Scientist: The target is ADP-ribosylation factor from Euplotes crassus: MGVFVSIWDKLFGEEDKNFKILILGLDQAGKTTILEKIQGKMDGEPVPTIGYNHQKVRMRNVSLDAWDLSGQERMRKIWKHYFVDTGGIIFVIDCTDFDRIEIAKDELNYLLAEPELMNIPILILANKQDIPEAMGVSQLRKNLGVVEEEHKRRIKIQESSAIQDEGLDAGFEWLVKILTNEEDDE

The starting nanobody, numbered sequentially along its chain, is: QVQLQESGGGLVQAGGSLRLSCAASGRISDKWAFGWFRQAPGKEREFVAAIFLEFDFTNYADSVKGRFTISRDNAKNTVYLQMNSLKPEDTAVYYCAAENLPGGRNGEIYWGQGTQVTVSS

In silico complex, binder last:
Amino acid sequence: MGVFVSIWDKLFGEEDKNFKILILGLDQAGKTTILEKIQGKMDGEPVPTIGYNHQKVRMRNVSLDAWDLSGQERMRKIWKHYFVDTGGIIFVIDCTDFDRIEIAKDELNYLLAEPELMNIPILILANKQDIPEAMGVSQLRKNLGVVEEEHKRRIKIQESSAIQDEGLDAGFEWLVKILTNEEDDE
Amino acid sequence: QVQLQESGGGLVQAGGSLRLSCAASGRISDKWAFGWFRQAPGKEREFVAAIFLEFDFTNYADSVKGRFTISRDNAKNTVYLQMNSLKPEDTAVYYCAAENLPGGRNGEIYWGQGTQVTVSS
Repeated sequence: MGVFVSIWDKLFGEEDKNFKILILGLDQAGKTTILEKIQGKMDGEPVPTIGYNHQKVRMRNVSLDAWDLSGQERMRKIWKHYFVDTGGIIFVIDCTDFDRIEIAKDELNYLLAEPELMNIPILILANKQDIPEAMGVSQLRKNLGVVEEEHKRRIKIQESSAIQDEGLDAGFEWLVKILTNEEDDE
Repeated sequence: QVQLQESGGGLVQAGGSLRLSCAASGRISDKWAFGWFRQAPGKEREFVAAIFLEFDFTNYADSVKGRFTISRDNAKNTVYLQMNSLKPEDTAVYYCAAENLPGGRNGEIYWGQGTQVTVSS
């Protein structure tokens, strides 16, 4: 809890910058739970948006925009407007949803193919690990086929349970360190 | 700055139709989205319909699908809500809203003043 707050507080210290983070994934992957947890812990304000499958929270200089991905080409055109000024992506996967893992893979590959996102860190949350049948990270990595992209880009796959507040700190810490440029050589 | 003005509200019998208009002043591009929301007495404001101008992509609340149609007139900077097969539960103040690059900077949703729609049985 104190660690969670201290992670996000690092972004607030960068007063000259605005950070936009997209939270993406299929419906019911856990995006709303994650967003509400961040909102509650950081005293964030919900921001009205036009559209039924879009949530936004603002916390000082940080904007968190959550979208349900559907695999529909027309919807991809709409949400790609959010690539502008995006600093990071949190991609949430329901690791118990075996029937739709291929759809999640397709949406992730679309993001990876977008030139505007080439240098944007992507945190993949392998979510719902509180459920024993959930696909673990090793199997998820294989199914997503992202091993080659992990060598080229800043991608992290983090086990999580949003409901049980597990794994989120480690994932967010990785993402925030990149957004605040805590590495010297890049 | 953008200002929004709704018109076309009124009293109508159940089963009837109304067309609401939302005229926008200021700079509007295809990157904008427009929405209609409504608020009945004692209830929270609720989403009705949206149109994303770039592709004329539309979306509707389940309660109005098949009865309401959102559209726009590029030349007049105006968005319409055609309301057919009206029911008493559609009675509300209807608000137009506009957003540049939906999900963009905080505080950039503009609201109209609202127009009353009353559906009598």

Colleague: The structures and the effect of each change are inferred from computational predictions, not measured.

Scientist: What does N59E do in the binder's CDR2?

Colleague: It is predicted to be neutral, so the parent sequence stays. N59 rests against target Y52, while glutamate hydrogen-bonds to the Y52 backbone and to target N53. The added bonds may only repay the cost of taking a charged group out of water.

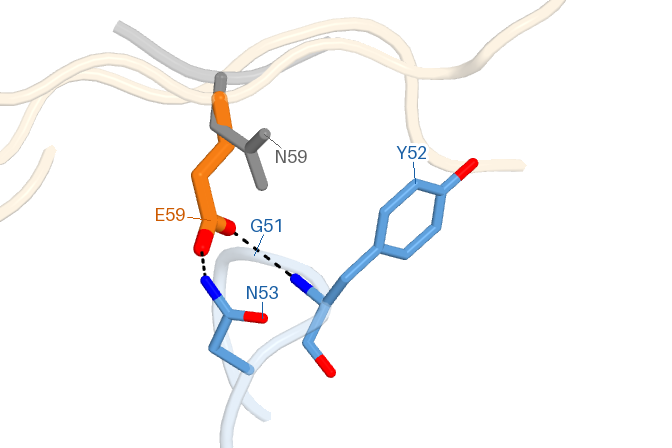
N59E beside target G51, Y52 and N53, with the old side chain gray, the new one orange and target residues blue. Dashes in these pictures mark polar contacts in a single prediction; the discussion ignores those that don't recur across predictions.

Scientist: How about G35F in CDR1 with F55Y in CDR2?

Colleague: That mutant is a poorer predicted binder. In the parent sequence, G35 grazes target I50 and F55 lies against target K77. Both changes add bulk, but the mutant cannot be placed reliably, so neither can be singled out.

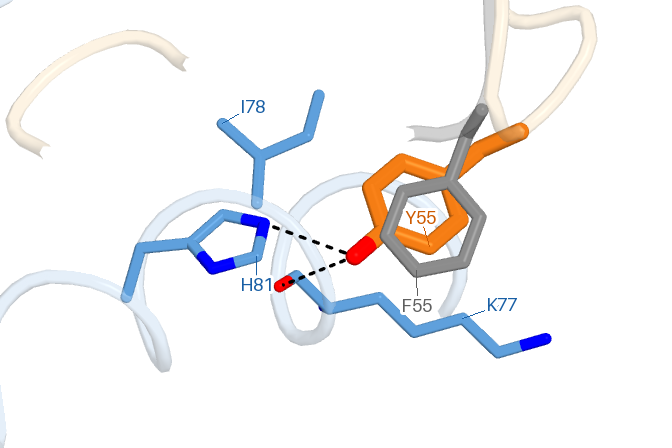
F55Y with target K77, I78 and H81.

Scientist: And K31R in CDR1 with I109V in CDR3?

Colleague: The pair scores below the parent sequence. K31 normally contacts target H81, and I109 covers target P48 and T49. Arginine enlarges the charged group and valine trims the hydrophobic surface, but without a dependable model of the complex, the cause stays open.

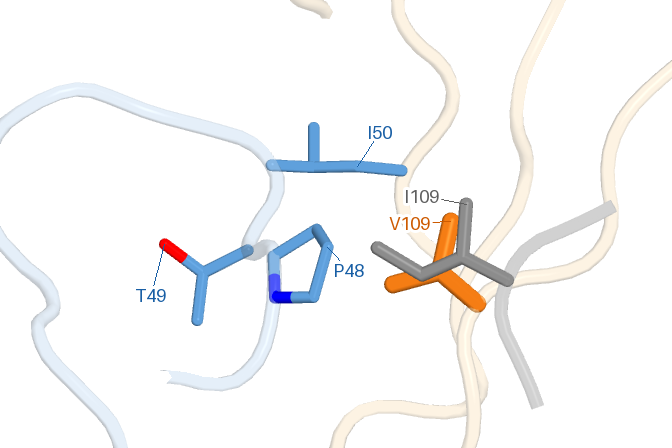
I109V with target P48, T49 and I50.

Scientist: What about F57L together with E99K?

Colleague: Predicted affinity is much lower. F57 in CDR2 sits against the target's helical R74, M75 and I78, while E99 in CDR3 touches target I50 and hydrogen-bonds to its backbone. Losing the ring or reversing the charge could each hurt, though the mutant's position is uncertain.

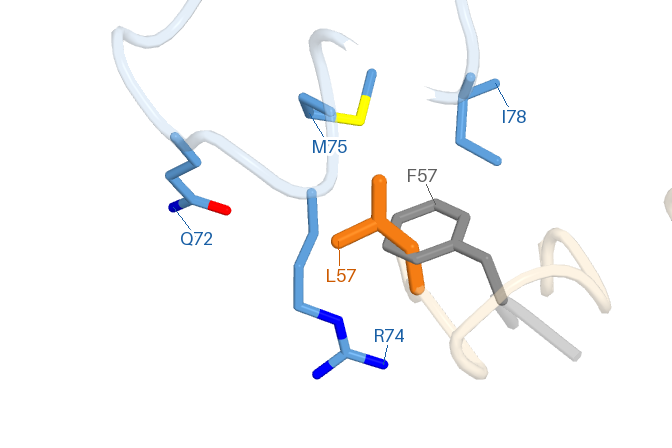
F57L near target R74, M75 and I78.

Scientist: And E99M alone?

Colleague: It is predicted to be strongly deleterious, again with no trustworthy binding geometry. Methionine has similar reach but no carboxylate to accept the backbone hydrogen bond from target I50. This suggests that glutamate's polarity or charge matters here.

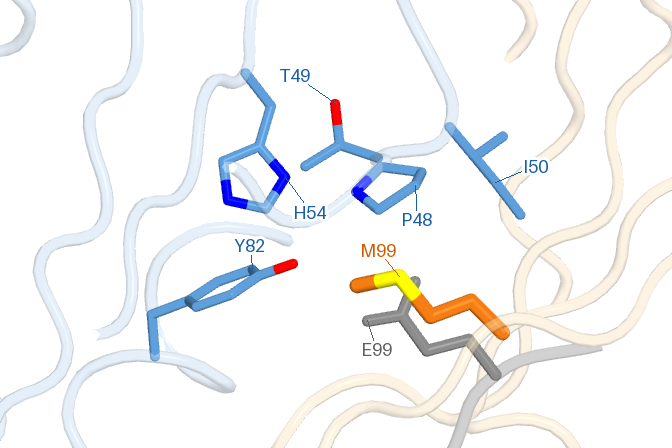
E99M near target I50, H54 and Y82.

Scientist: Back at binder position 59, what does N59D do?

Colleague: It scores level with the parent sequence and is not kept. Aspartate retains the contact with target Y52 and bonds to its backbone. Elsewhere, binder P102 reaches target V84 and binder E99 lets go of target I50, so that contact alone may not explain the glutamate's importance.

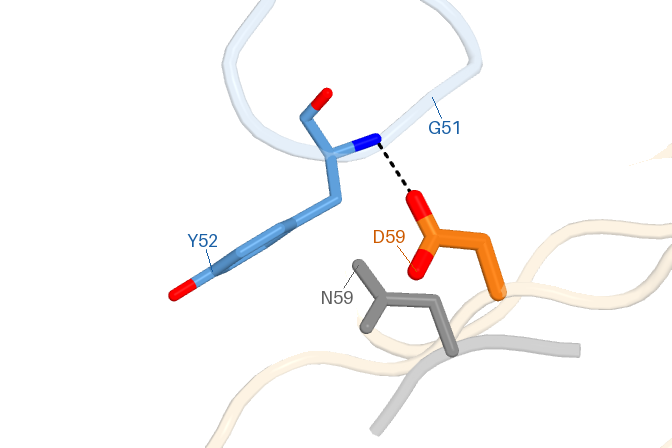
N59D with target G51 and Y52.

Scientist: What happens with N59Q plus R105F?

Colleague: This is a better predicted binder and becomes the parent sequence. Q59 trades contact with target Y52 for a hydrogen bond to N53. In CDR3, R105 only brushes target K56, whereas F105 nestles among target N18, R58, N61, V62 and S63, its backbone bonding to R58. That broader contact is a plausible cause, but neither change appears alone.

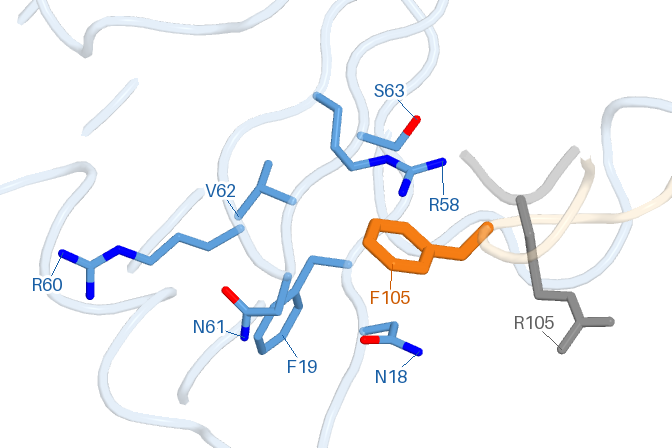
R105F among target N18, R58, N61, V62 and S63.

Scientist: From there, how do E54Q and A97L fare together?

Colleague: They lower the predicted affinity. Binder residue 54 touches and hydrogen-bonds to target H81 either way, and leucine meets target I50 more fully than alanine does. The contacts don't explain the loss.

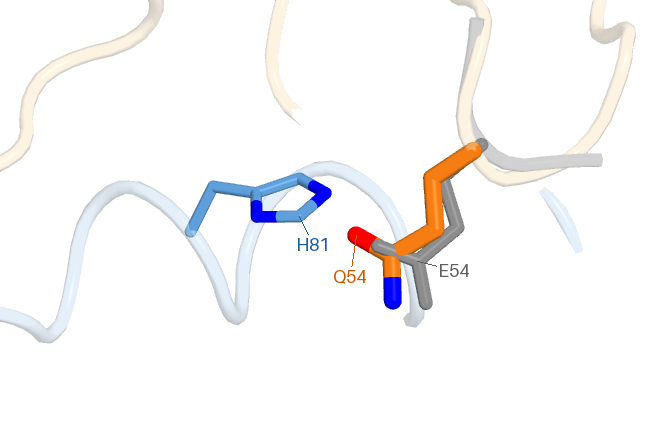
E54Q beside target H81.

Scientist: What about P102S in CDR3?

Colleague: It scores far above the parent sequence and is carried forward. Proline leans on target Y82, while serine hydrogen-bonds to the backbone of target H81. Binder L101 also gains contact with H81, and new hydrogen bonds join binder Q59 to the target's Y52 backbone and the F105 backbone to target D85, although E99 loses its packing against target I50. Removing proline's rigid ring may let the loop settle more comfortably.

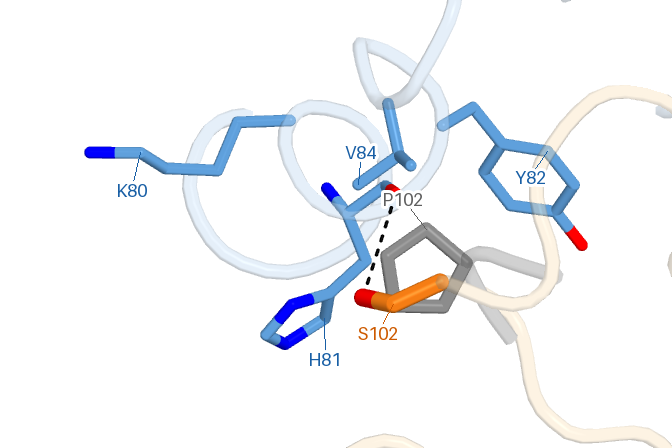
P102S with target K80, H81, Y82 and V84.

Scientist: And F34M in CDR1?

Colleague: Predicted affinity is essentially unchanged, and F34 stays. Either side chain only skims target I50. A hydrogen bond appears between the binder's G107 backbone and target K56, without evident benefit.

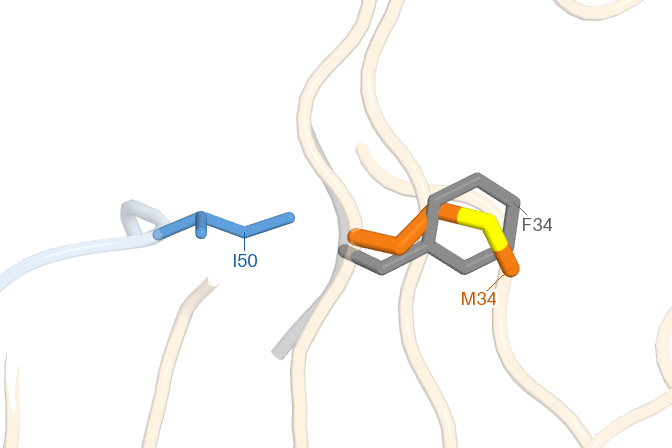
F34M near target I50.

Scientist: What does L101W do?

Colleague: It makes a poorer predicted binder. Leucine contacts target H81 and Y82, while tryptophan spans target W67, I78 and Y82 and hydrogen-bonds to Y82. That looks attractive, so the contacts give no clear reason for the drop.

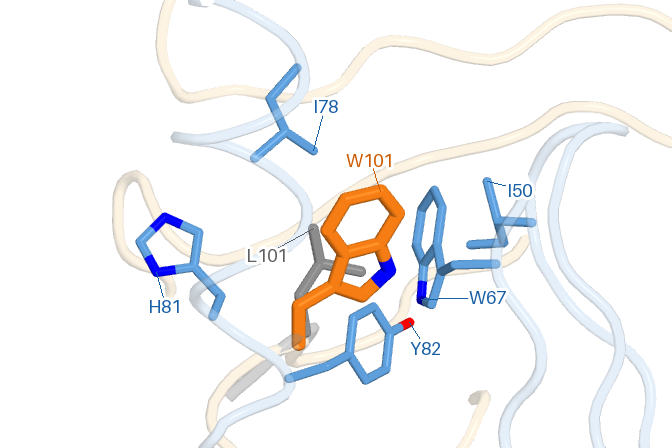
L101W among target W67, I78, H81 and Y82.

Scientist: How about F52V with G104W?

Colleague: The mutant scores far below the parent sequence. Binder F52 touches target W67 and I78, but valine keeps only I78. G104 lies loosely by target K20, V84 and D85, whereas tryptophan meets N18 and N61, and neighboring F105 loses its backbone bond to target R58. Lost aromatic packing, a disturbed CDR3 or both could be responsible.

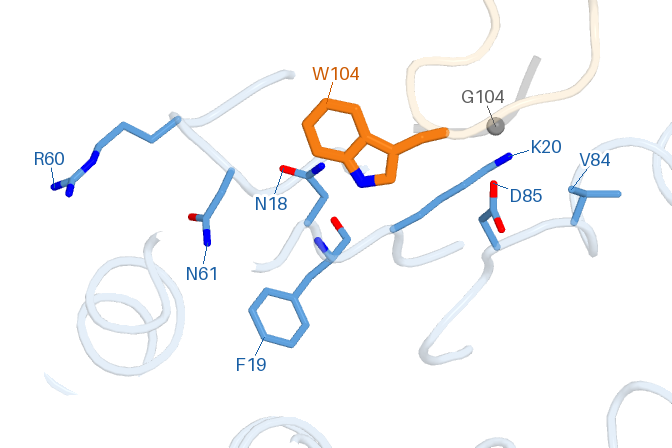
G104W near target N18, K20, N61, V84 and D85.

Scientist: And G107S in CDR3?

Colleague: It is predicted to be beneficial and joins the parent sequence. Glycine hardly reaches target K56, while serine hydrogen-bonds to it through both backbone and side chain, which may steady the loop. Binder E99 also bonds to the target's I50 backbone, and binder F55 moves from target K77 onto M75 and I78, as F52 and F57 give up contacts there.

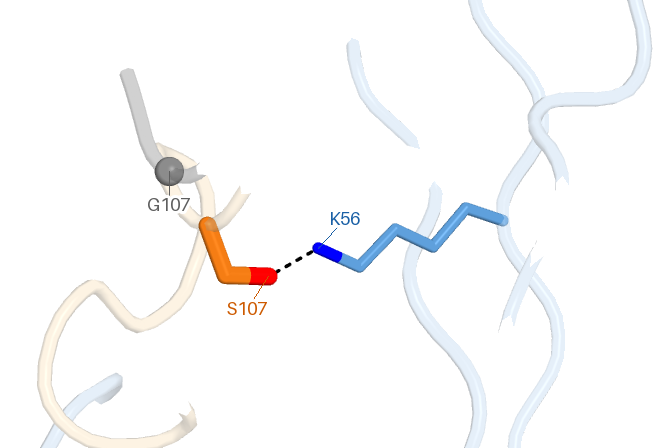
G107S beside target K56, with the old binder laid onto the new pose.

Scientist: What if F55G is combined with L101W?

Colleague: Predicted affinity is lower. Glycine removes the ring that covers target R74, M75 and I78. Tryptophan keeps leucine's current partners, target W67 and I78, and adds a bond to Y82. The binder shifts, and its E99 loses hydrogen bonds to target I50 and H54. Either change could contribute.

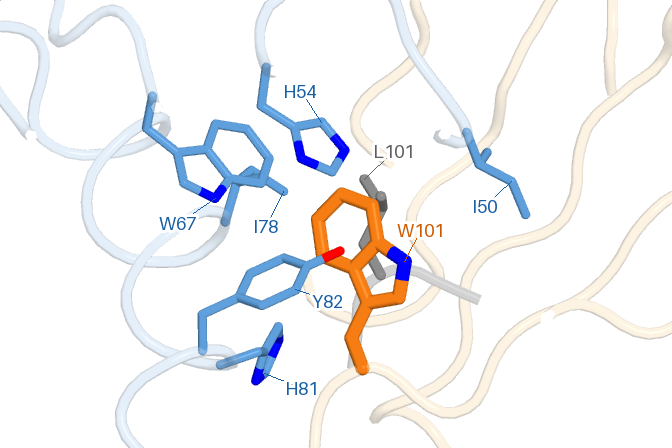
L101W with target I50, H54, W67, I78 and Y82.

Scientist: And F52Y with L101W?

Colleague: That is a much poorer predicted binder. F52 lies against target N53 and W67, while tyrosine contacts W67 and I78 and bonds to the target's I50 backbone. W101 leaves W67 and sits against target I78, H81 and Y82, and binder F55 slips off target R74, M75 and I78. Two enlarged side chains may be crowding one patch.

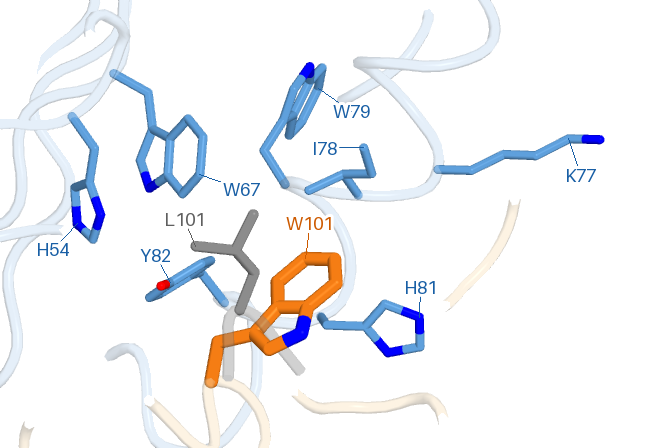
L101W near target W67, K77, I78, H81 and Y82.

Scientist: What does L101W do alone, now that S107 is present?

Colleague: It is again predicted to be deleterious. Tryptophan keeps target I78 but exchanges W67 for Y82. Binder F55 loses target R74 and M75, and E99 loses its bond to the target's I50 backbone. With the same outcome in two backgrounds, the large indole probably suits this site less well than leucine.

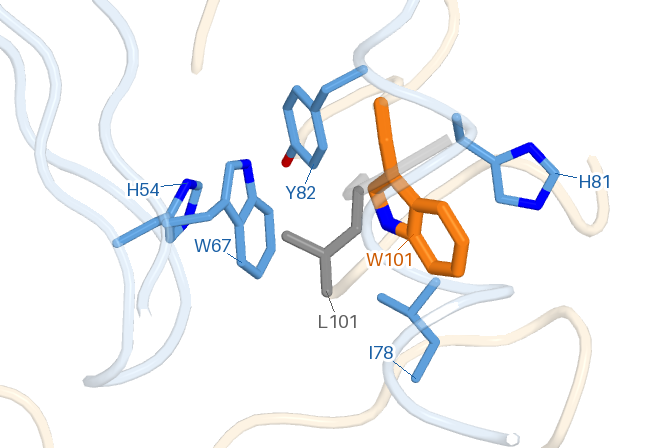
L101W beside target H54, W67, I78, H81 and Y82.

Scientist: How does S107Q fare?

Colleague: It scores below the parent sequence. Serine's hydrogen bonds to target K56 vanish, leaving glutamine in only glancing contact with K56 and Y82. Binder E99 also loses its bonds to target I50 and H54. Glutamine is polar too, but seems too long for this geometry.

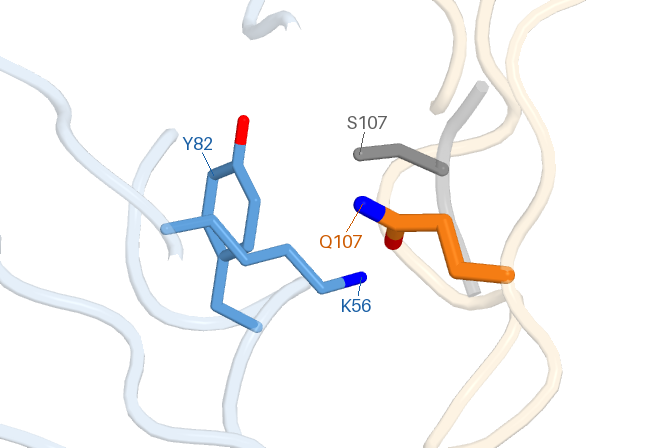
S107Q with target K56 and Y82.

Scientist: And F57Y?

Colleague: The change is predicted to be neutral and is not adopted. By now either ring has only faint contact with target N53, so the added hydroxyl probably has little to gain or disrupt.

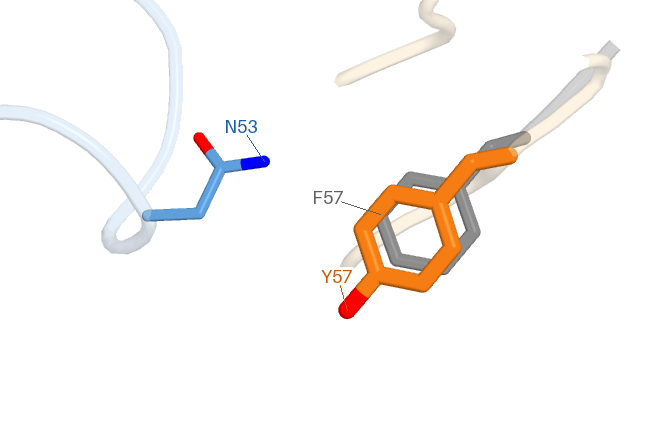
F57Y near target N53.

Scientist: Which design comes out best overall?

Colleague: The one carrying N59Q, P102S, R105F and G107S, which scores far above the start and has a confidently modelled interface: QVQLQESGGGLVQAGGSLRLSCAASGRISDKWAFGWFRQAPGKEREFVAAIFLEFDFTQYADSVKGRFTISRDNAKNTVYLQMNSLKPEDTAVYYCAAENLSGGFNSEIYWGQGTQVTVSS

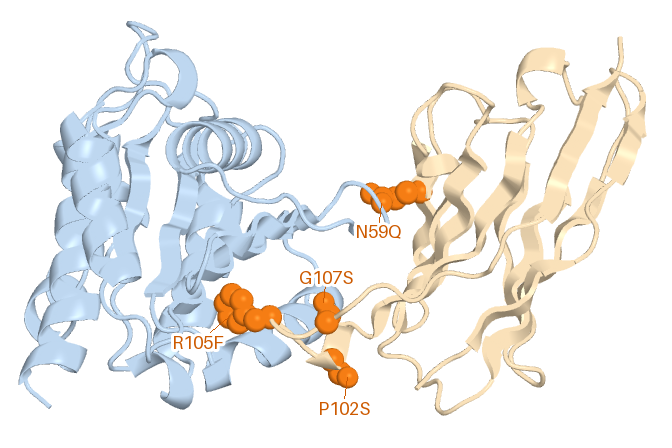
The final complex, with the target pale blue, the binder pale orange and side chains that differ from the start as orange spheres.

Scientist: So what does this target want from a binder?

Colleague: The predictions favor hydrophobic side chains of the right size around target W67 and the helical R74, M75 and I78, supplied by binder F52, F55 and L101. The target loop from P48 to Y52 is cradled by binder A33, A97 and I109, with framework F37 and F47. Binder F105 ends up as a broad aromatic contact with target K20, I21, L22, D65, Y82, D85 and T86, though its benefit is seen only alongside N59Q.

They also favor well-placed polar groups in CDR3. Binder E99 hydrogen-bonds to target H54 and the I50 backbone and forms a salt bridge with target K56. Small serines suit binder position 107, bonding to that same lysine, and position 102, against target H81. Binder position 59 accepts several polar residues, while 34 tolerates methionine and 57 tyrosine.

The predictions disfavor methionine at binder position 99, tryptophan at 101 and glutamine at 107. Paired changes that alter F52 or F55 also fare poorly, though the blame cannot be divided. Extra contacts from a larger residue are no assurance of higher predicted affinity, especially when its neighbors lose theirs.